Designing a minibinder for a Chloroflexota MPN domain-containing protein

The target is an MPN domain-containing protein from Chloroflexota, possibly one domain of it.

Target sequence: MTLILPAKAVAAIVAHAEATYPDECVGLLVGTLNGEQKTVLQVVTLENRWSGQVQLAPTDDPTSRRDRFYLDPRDYLRAERAARAAGYEIIGCYHSHPDADPIPSERDRIGAQAIGGSGFSFVIQAIRNGVAAELTSWLLVNEGVRFIAEDVQIAPVE

Starting binder sequence: VFRRLIFIAYFTGSGRRVRVVFERTKGGVLNMRDAIRRFLDAVDDVIAENRRLKNPSYDVDYEF

Computed backbone of the complex, before any changes:
């Protein structure tokens, strides 16, 4: 399975991630699935609505958004309705890793299990010192047990 | 993380409801995308039926 990201889509992800730094941003990827190719046609920016829904340790700052994000089902439902009306589907999501490698954390894996679904792209945009760095994509496999890297092809603007 | 997702569509004119509940069970994993997909598919089925019933509009409520 391959994720095709137009340069315009990458620019939108980068702009959102840099504007949200030092917090994690979150958004959705809308487009088409054709065989084993997913093509992003629209980037849907969302608000990171994390407000301490889960506290895993007493010393954890439950309101910090530097290393966590929240994908609200109401935002997802709204985006899915809009995508269907346009003849598209939600094919993935993205979030940013401020000052960290674009490698999924255990929190990312648990969150991705709750989102669910095979073939769904989990894109991570690293931001280092407020500036976009590497971008990666991941698939959740073995019924949510682990991530594997997904091939990403950045398509020219034209 | 959610323990329960409830989606409800109310179709005006017919009084019909589509209610889909997804709960996290012991040992289970809540699948938000499957919940929303199944809900919207059920809504689409009612809309298709309602074309014969003259009232295709609906409102959506949800509960976490």
């Amino acid at each position: 399975m391959t994720l095709i990201l137009p340069a315009k889509a990458v620019a939108a992800i980068v702009a959102h991630a840099e504007a949200t730094y030092p917090d994690e941003c979150v958004g959705l990827l809308v487009g088409t699935l054709n065989g084993e190719q997913k093509t992003v046609l629209q980037v849907v920016t969302l608000e990171n609505r994390w407000s301490g829904q889960v506290q895993l340790a007493p010393t954890d700052d439950p309101t910090s958004r530097r290393d966590r994000f929240y994908l609200d089902p109401r935002d997802y439902l709204r985006a899915e309705r809009a995508a269907r009306a346009a003849g598209y589907e939600i094919i993935g999501c993205y979030h940013s890793h401020p000052d960290a490698d674009p490698i999924p954390s255990e929190r990312d894996r648990i969150g991705a299990q709750a989102i669910g679904g095979s073939g769904f792209s989990f894109v991570i945009q690293a931001i280092r010192n407020g500036v976009a760095a590497e971008l990666t994509s991941w698939l959740l496999v073995n019924e949510g047990v682990r991530f594997i890297a997904e091939d990403v092809q950045i398509a020219p603007v034209e | 993380v959610f323990r329960r997702l409830i989606f409800i569509a109310y179709f005006t004119g017919s009084g019909r409801r589509v209610r889909v509940v997804f709960e996290r069970t012991k040992g289970g994993v809540l699948n938000m995308r499957d919940a929303i997909r199944r809900f919207l598919d059920a809504v689409d089925d009612v809309i298709a039926e309602n074309r014969r019933l003259k009232n295709p509009s609906y409102d959506v409520d949800y509960e976490f």

All structures and outcomes here are computed predictions, plausible but not verified by measurement.

1. N31R/Y62I: good idea or bad idea for binding? Result: Good idea; predicted affinity rises sharply. On the binder's third strand, Y62 touches only the target's R74, whereas I62 fits against P73, R74 and L77 and makes a backbone hydrogen bond with R74. A compact, branched hydrocarbon may suit this partly nonpolar helix surface better than a phenol ring. Binder loop residue R31 rests on the target's G116, as N31 does, and binder Y58 gains a backbone hydrogen bond with target R81. Either substitution could be responsible, and both enter the baseline, the best design so far.

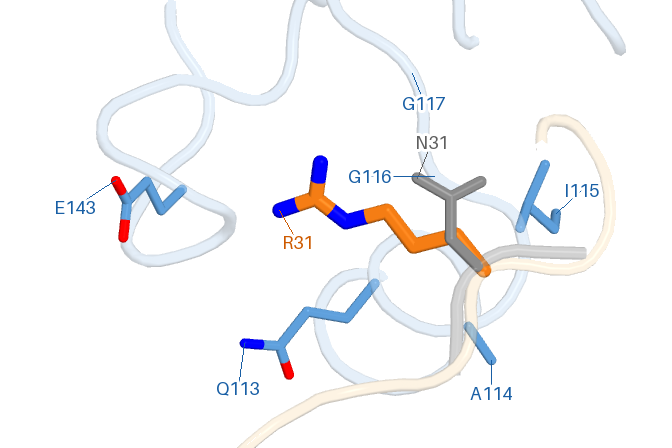
N31R near target residues Q113 to G117, with the old side chain gray, the new one orange and the target's residues blue. The close-ups each come from a single predicted structure, whose polar contacts are dashed; the text counts only contacts that most of the models share.

2. F2H would impair recognition of the target. True? Result: True; predicted recognition is severely impaired. In the binder's opening loop, F2 lies against the target's P73, while H2 finds no lasting partner. Aromatic rings often stack well on proline, and the smaller, more polar histidine is probably a poor stand-in. The baseline keeps F2.

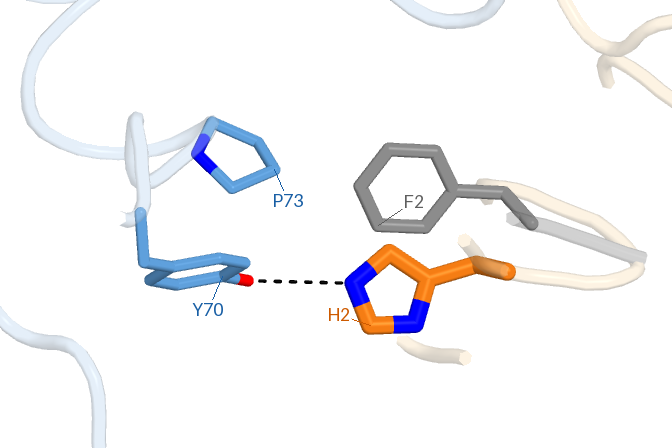
F2H beside the target's Y70 and P73.

3. Does the M32V candidate enhance binding to the target? Result: No, it greatly reduces predicted binding. At the start of the binder's helix, M32 nestles among the target's L71, P73, Y76 and I115. V32 offers backbone hydrogen bonds to target A114 and I115 but loses that packing, which suggests the pocket needs methionine's flexible reach. The baseline stands.

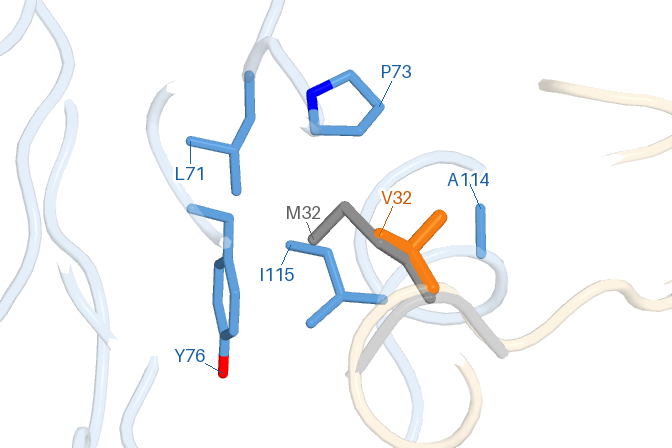
M32V among the target's L71, P73, Y76, A114 and I115.

4. How about V1L/E23N/P56A/D61E: good or bad for binding? Result: Good; modelled affinity rises. At the binder's tip, L1 reaches the target's A114, where V1 has no stable contact. Binder positions 23 and 61, on strands, and 56, in a loop, have no steady hold on the target before or after. Leucine's extra nonpolar reach is a plausible cause, but it is not tested alone. All four substitutions join the baseline.

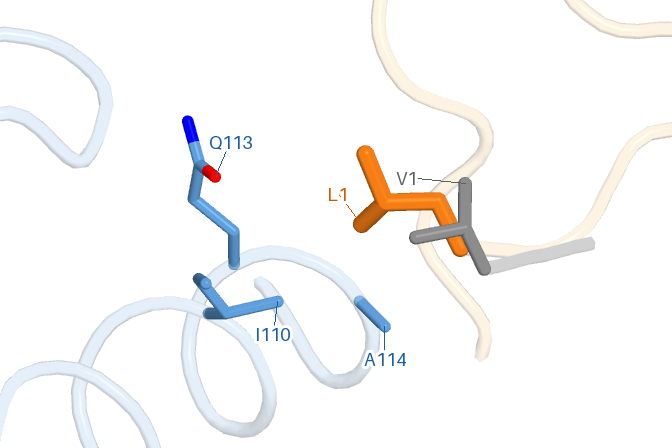
V1L near the target's I110, Q113 and A114.

5. Suppose someone claims that L40F/I62E would impair recognition. Is that true? Result: True; predicted recognition weakens. On the binder's helix, F40 covers the same target residues as L40: L77, E80, R81 and R84. Binder E62 trades isoleucine's packing on target P73, R74 and L77 for a salt bridge with R74 and a hydrogen bond to Y70. It also sits near the target's negatively charged D72, and repulsion may offset those gains, though the bulkier F40 could contribute too. Neither is kept.

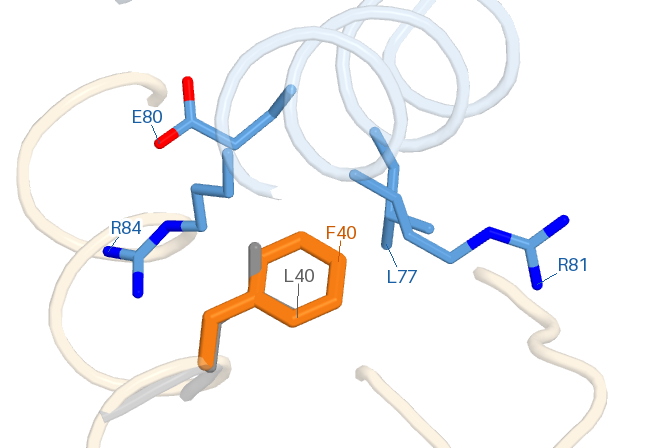
L40F beside the target's L77, E80, R81 and R84.

6. Does V29I/R31K/M32R/L40M strengthen binding? Result: No, predicted binding falls steeply. In the baseline, binder loop residues V29 and R31 touch the target's Q113 and G116, M32 fills its pocket, and L40 lies along the target's helix. This candidate cannot be placed reliably on the target, so its contacts are unknown. Putting a charged arginine into methionine's nonpolar pocket is a reasonable suspect, but only one of four. The baseline is unchanged.

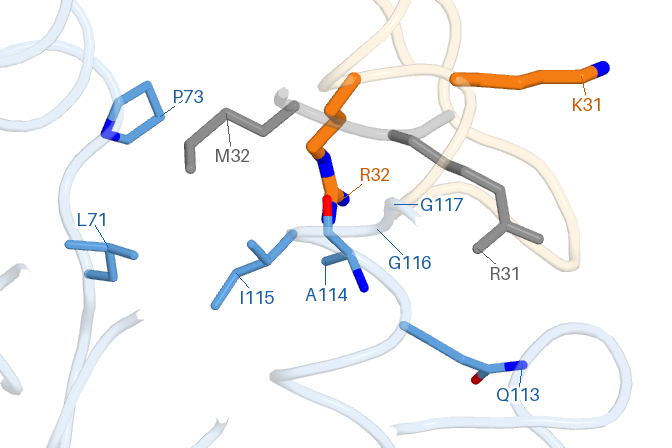
M32R and R31K, laid onto the baseline's pose, near the target's L71, P73 and Q113 to G117.

7. R33E/L40I: a good move or a bad one for binding? Result: Bad; computed binding drops sharply. On the binder's helix, R33 hydrogen-bonds to the target's Y76 and lies against Y76, I115 and F120. E33 retains F120 and the backbone bond to I115, but leaves Y76 for the target's G116 and G117. Meanwhile, binder I40 lacks leucine's contact with target R81. Losing arginine's long side chain beside the aromatic rings may be costly, although the two effects cannot be separated. Both are discarded.

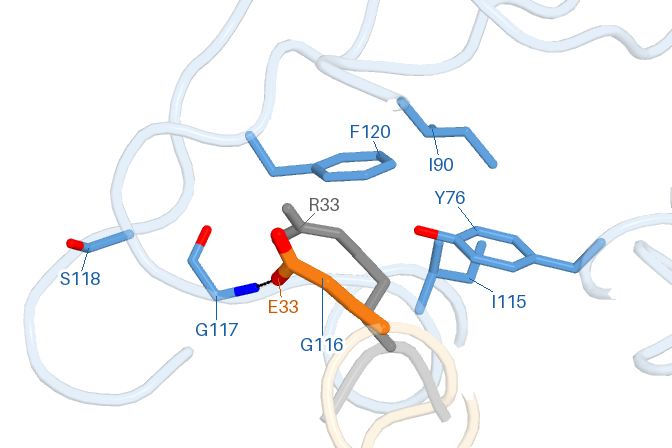
R33E with the target's Y76, I115, G116, G117 and F120.

8. True or false: F2H/R16V/M32V/R38K would impair recognition? Result: True; recognition is predicted to suffer. Binder H2 hydrogen-bonds to the target's Y70 but gives up phenylalanine's packing on P73 and A114. Of the target side chains around binder M32, V32 reaches only P73. Binder positions 16, on the second strand, and 38, on the helix, make no lasting target contact in either form. The new polar bond apparently fails to repay the lost packing, and the baseline stays.

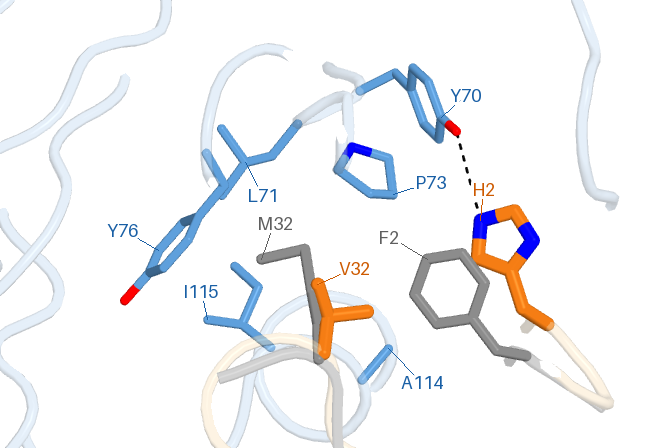
M32V and F2H near the target's Y70, L71, P73, Y76, A114 and I115.

9. Does the L1Y/I36Y candidate bind the target better? Result: No, it is expected to bind far less well. Binder I36 sits on the helix against the target's Y76, L77 and E80; Y36 loses Y76. Binder Y1 touches target I110 instead of A114. Elsewhere, binder F7 and F39 leave target L77, and binder M32 leaves target L71. A bulky ring at position 36 may be propping the helices apart, though Y1 could share the blame. Neither is carried forward.

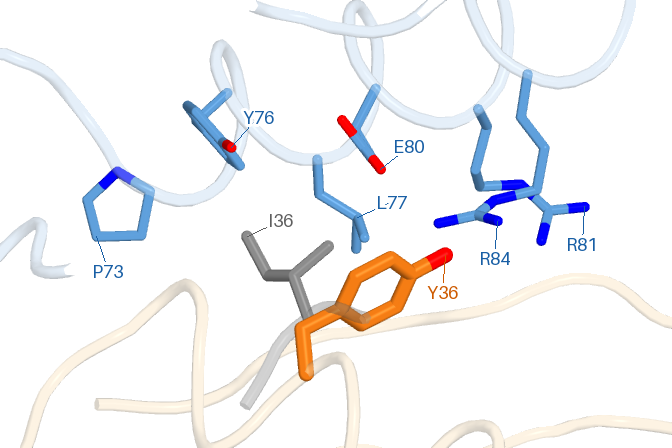
I36Y facing the target's P73, Y76, L77, E80, R81 and R84.

10. Now T12P: good idea or bad idea for binding? Result: Good idea; predicted affinity rises. Neither residue at this binder loop position holds a contact with the target. On the third strand, however, binder V60 gains packing and a backbone hydrogen bond with target R74, while binder Y58 loses its bond to target R81 and takes over from binder F7 and V60 on target L77. Proline restricts the backbone and may steady the loop, but the contacts give no direct explanation. P12 enters the baseline.

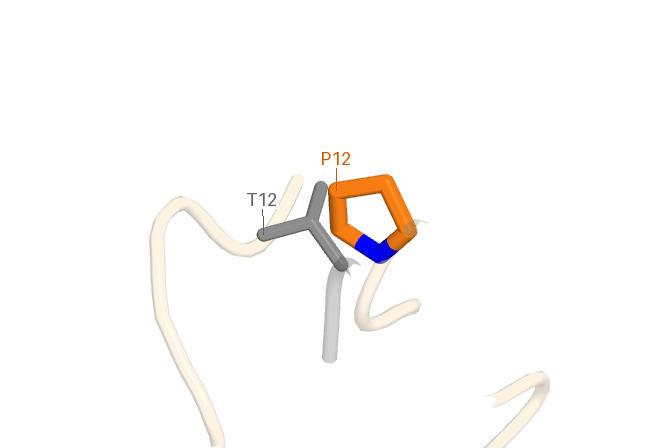
T12P, with no target residue close enough to be drawn.

11. L1M/R16V/I36V/A56P would impair recognition. Is that so? Result: It is; modelled recognition declines. Binder V36 touches the target's Y76, L77 and E80, just as I36 does, but with one carbon fewer it may fill the space less well. Binder M1 meets target Q113 instead of A114, P56 loses alanine's glancing contact with target R81, and position 16 stays off the interface. No single cause is isolated, and the baseline remains.

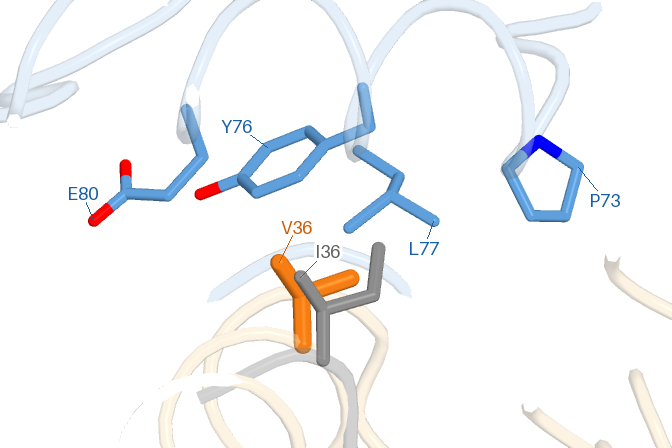
I36V beside the target's P73, Y76, L77 and E80.

12. Does D44E enhance binding? Result: No, it reduces predicted binding. On the binder's helix, D44 forms a salt bridge with the target's R84, whereas E44 has no steady partner. The charge is the same, so the extra methylene probably leaves the carboxylate poorly placed or too mobile. The baseline keeps D44.

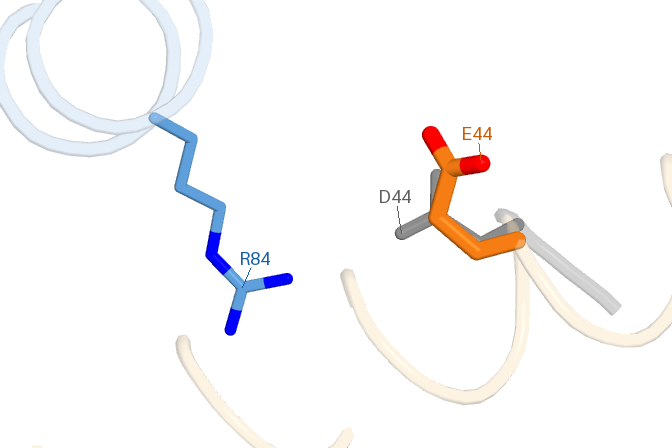
D44E near the target's R84.

13. F2H/R33K/F39L/F64D: good or bad for binding? Result: Bad; predicted binding drops a long way. Binder H2 loses the target's Y70, P73 and A114, and L39 only grazes the L77 that F39 covers. At the binder's far end, D64 abandons phenylalanine's contacts with target Q53, V54 and Y70. Binder K33 gains a salt bridge to target E89 but lacks arginine's hydrogen bonds to Y76 and G116. Removing three phenylalanines plausibly costs more than the new charge pair returns. None of this is kept.

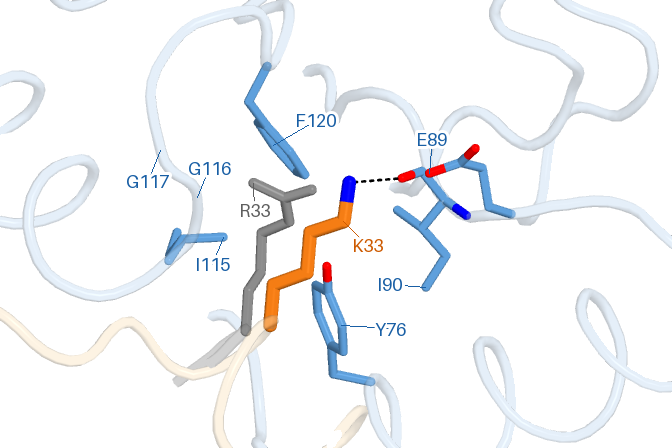
R33K among the target's Y76, E89, I115, G116 and F120.

14. Consider the statement that F7G/L30I/F39Y/L40D would impair recognition. True? Result: True; predicted recognition is far poorer. In the baseline, binder F7 and L30 only brush the target's L77 and A114, while binder F39 and L40 both press on L77. No dependable bound arrangement emerges for the candidate, so any explanation is tentative. D40 would bring a negative charge near the target's nonpolar L77 and acidic E80, and glycine could destabilize the binder's first strand. The baseline holds.

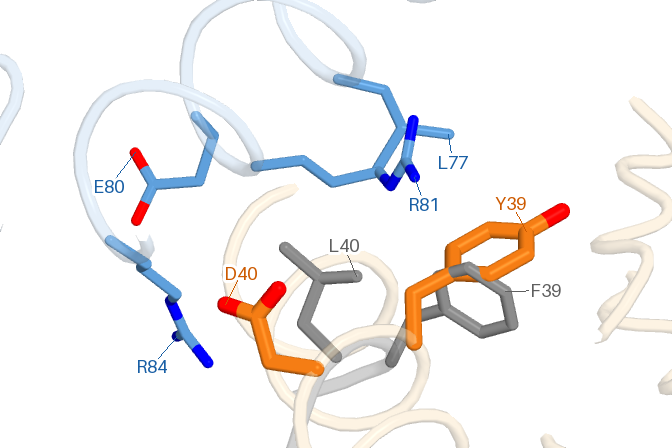
L40D and F39Y, laid onto the baseline's pose, beside the target's L77, E80, R81 and R84.

15. Does K26P/M32V improve binding to the target? Result: No, computed binding is weaker. Binder loop position 26 has no persistent target contact as lysine or proline. Binder V32 keeps the target's P73 and the backbone bond to A114 but loses L71, Y76 and I115. An underfilled pocket is the likely reason, given how M32V fares alone. Both substitutions are dropped.

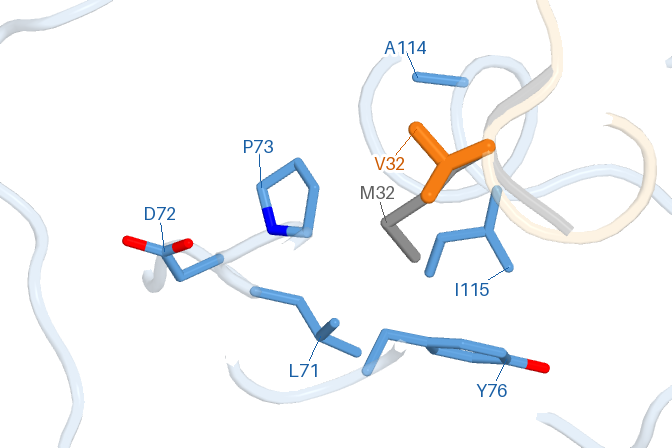
M32V with the target's L71, D72, P73, Y76, A114 and I115.

16. And F2H/M32V: good idea or bad idea? Result: Bad idea; expected binding drops. Binder H2 only skims the target's Y70 and P73 and no longer meets A114. Binder V32 preserves the backbone bonds to target A114 and I115, yet its packing shrinks to P73. Reduced nonpolar contact again seems responsible. The setback is milder than for either substitution alone, but those candidates start from an earlier baseline, so this does not show that one rescues the other. The baseline is retained.

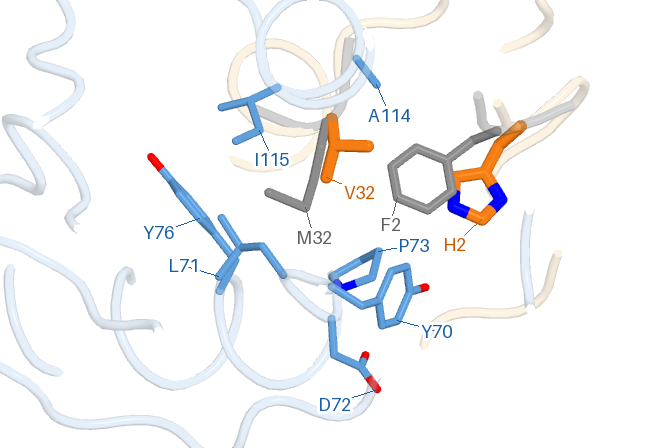
M32V and F2H beside the target's Y70 to P73, Y76, A114 and I115.

17. V20I would impair recognition of the target. True? Result: True; predicted recognition is impaired. Neither side chain at this position on the binder's second strand engages the target. Binder V60 shifts from target R74 to L77 and R81, and binder Y58 exchanges target L77 for a backbone bond with R81. The same shift accompanies unrelated substitutions such as D44E, so the contacts leave the cause unclear. The baseline keeps V20.

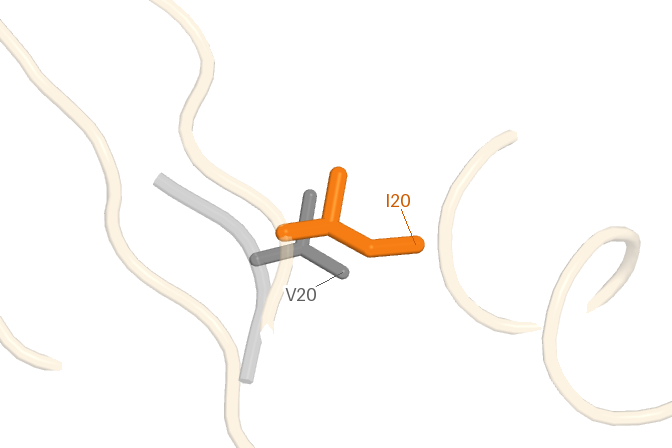
V20I, with no target residue near enough to be shown.

The best design overall is candidate 10, which carries V1L/T12P/E23N/N31R/P56A/D61E/Y62I. It is predicted to bind far better than the starting design, and its interface is modelled with confidence.

Final binder sequence: LFRRLIFIAYFPGSGRRVRVVFNRTKGGVLRMRDAIRRFLDAVDDVIAENRRLKNASYDVEIEF

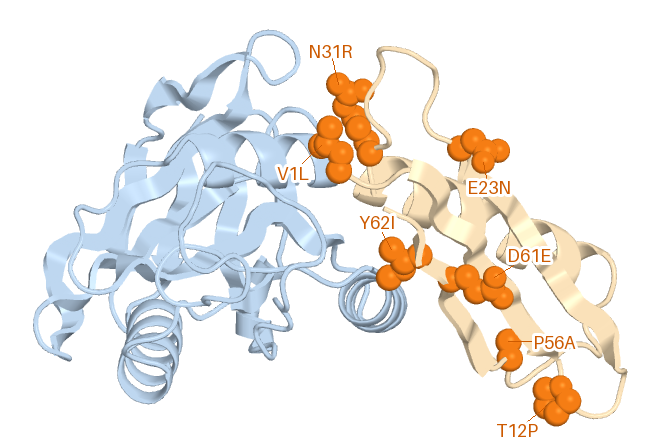
The whole final complex, with the target pale blue, the binder pale orange and the side chains that differ from the start as orange spheres.

So what does this target want from a binder? The predictions favor nonpolar coverage of the target's P73, Y76 and L77, with well-placed polar groups around it. The clearest evidence, from single substitutions, supports phenylalanine at binder position 2 against target P73, a long nonpolar methionine at 32 reaching target L71, Y76 and I115, and a short acidic aspartate at 44 paired with target R84.

Combined substitutions suggest, less firmly, arginine at binder position 33 beside target Y76, isoleucine at 36 and 62, leucine at 1 and 40, and phenylalanine at 39 and 64. Away from the interface, the predictions favor proline at 12 and valine at 20.

They disfavor shortening M32, replacing F2 with histidine and lengthening D44, and probably also crowding position 36 or putting charges at 32, 40, 62 or 64. In these candidates, a new salt bridge or hydrogen bond is not predicted to make up for losing packing at those central positions.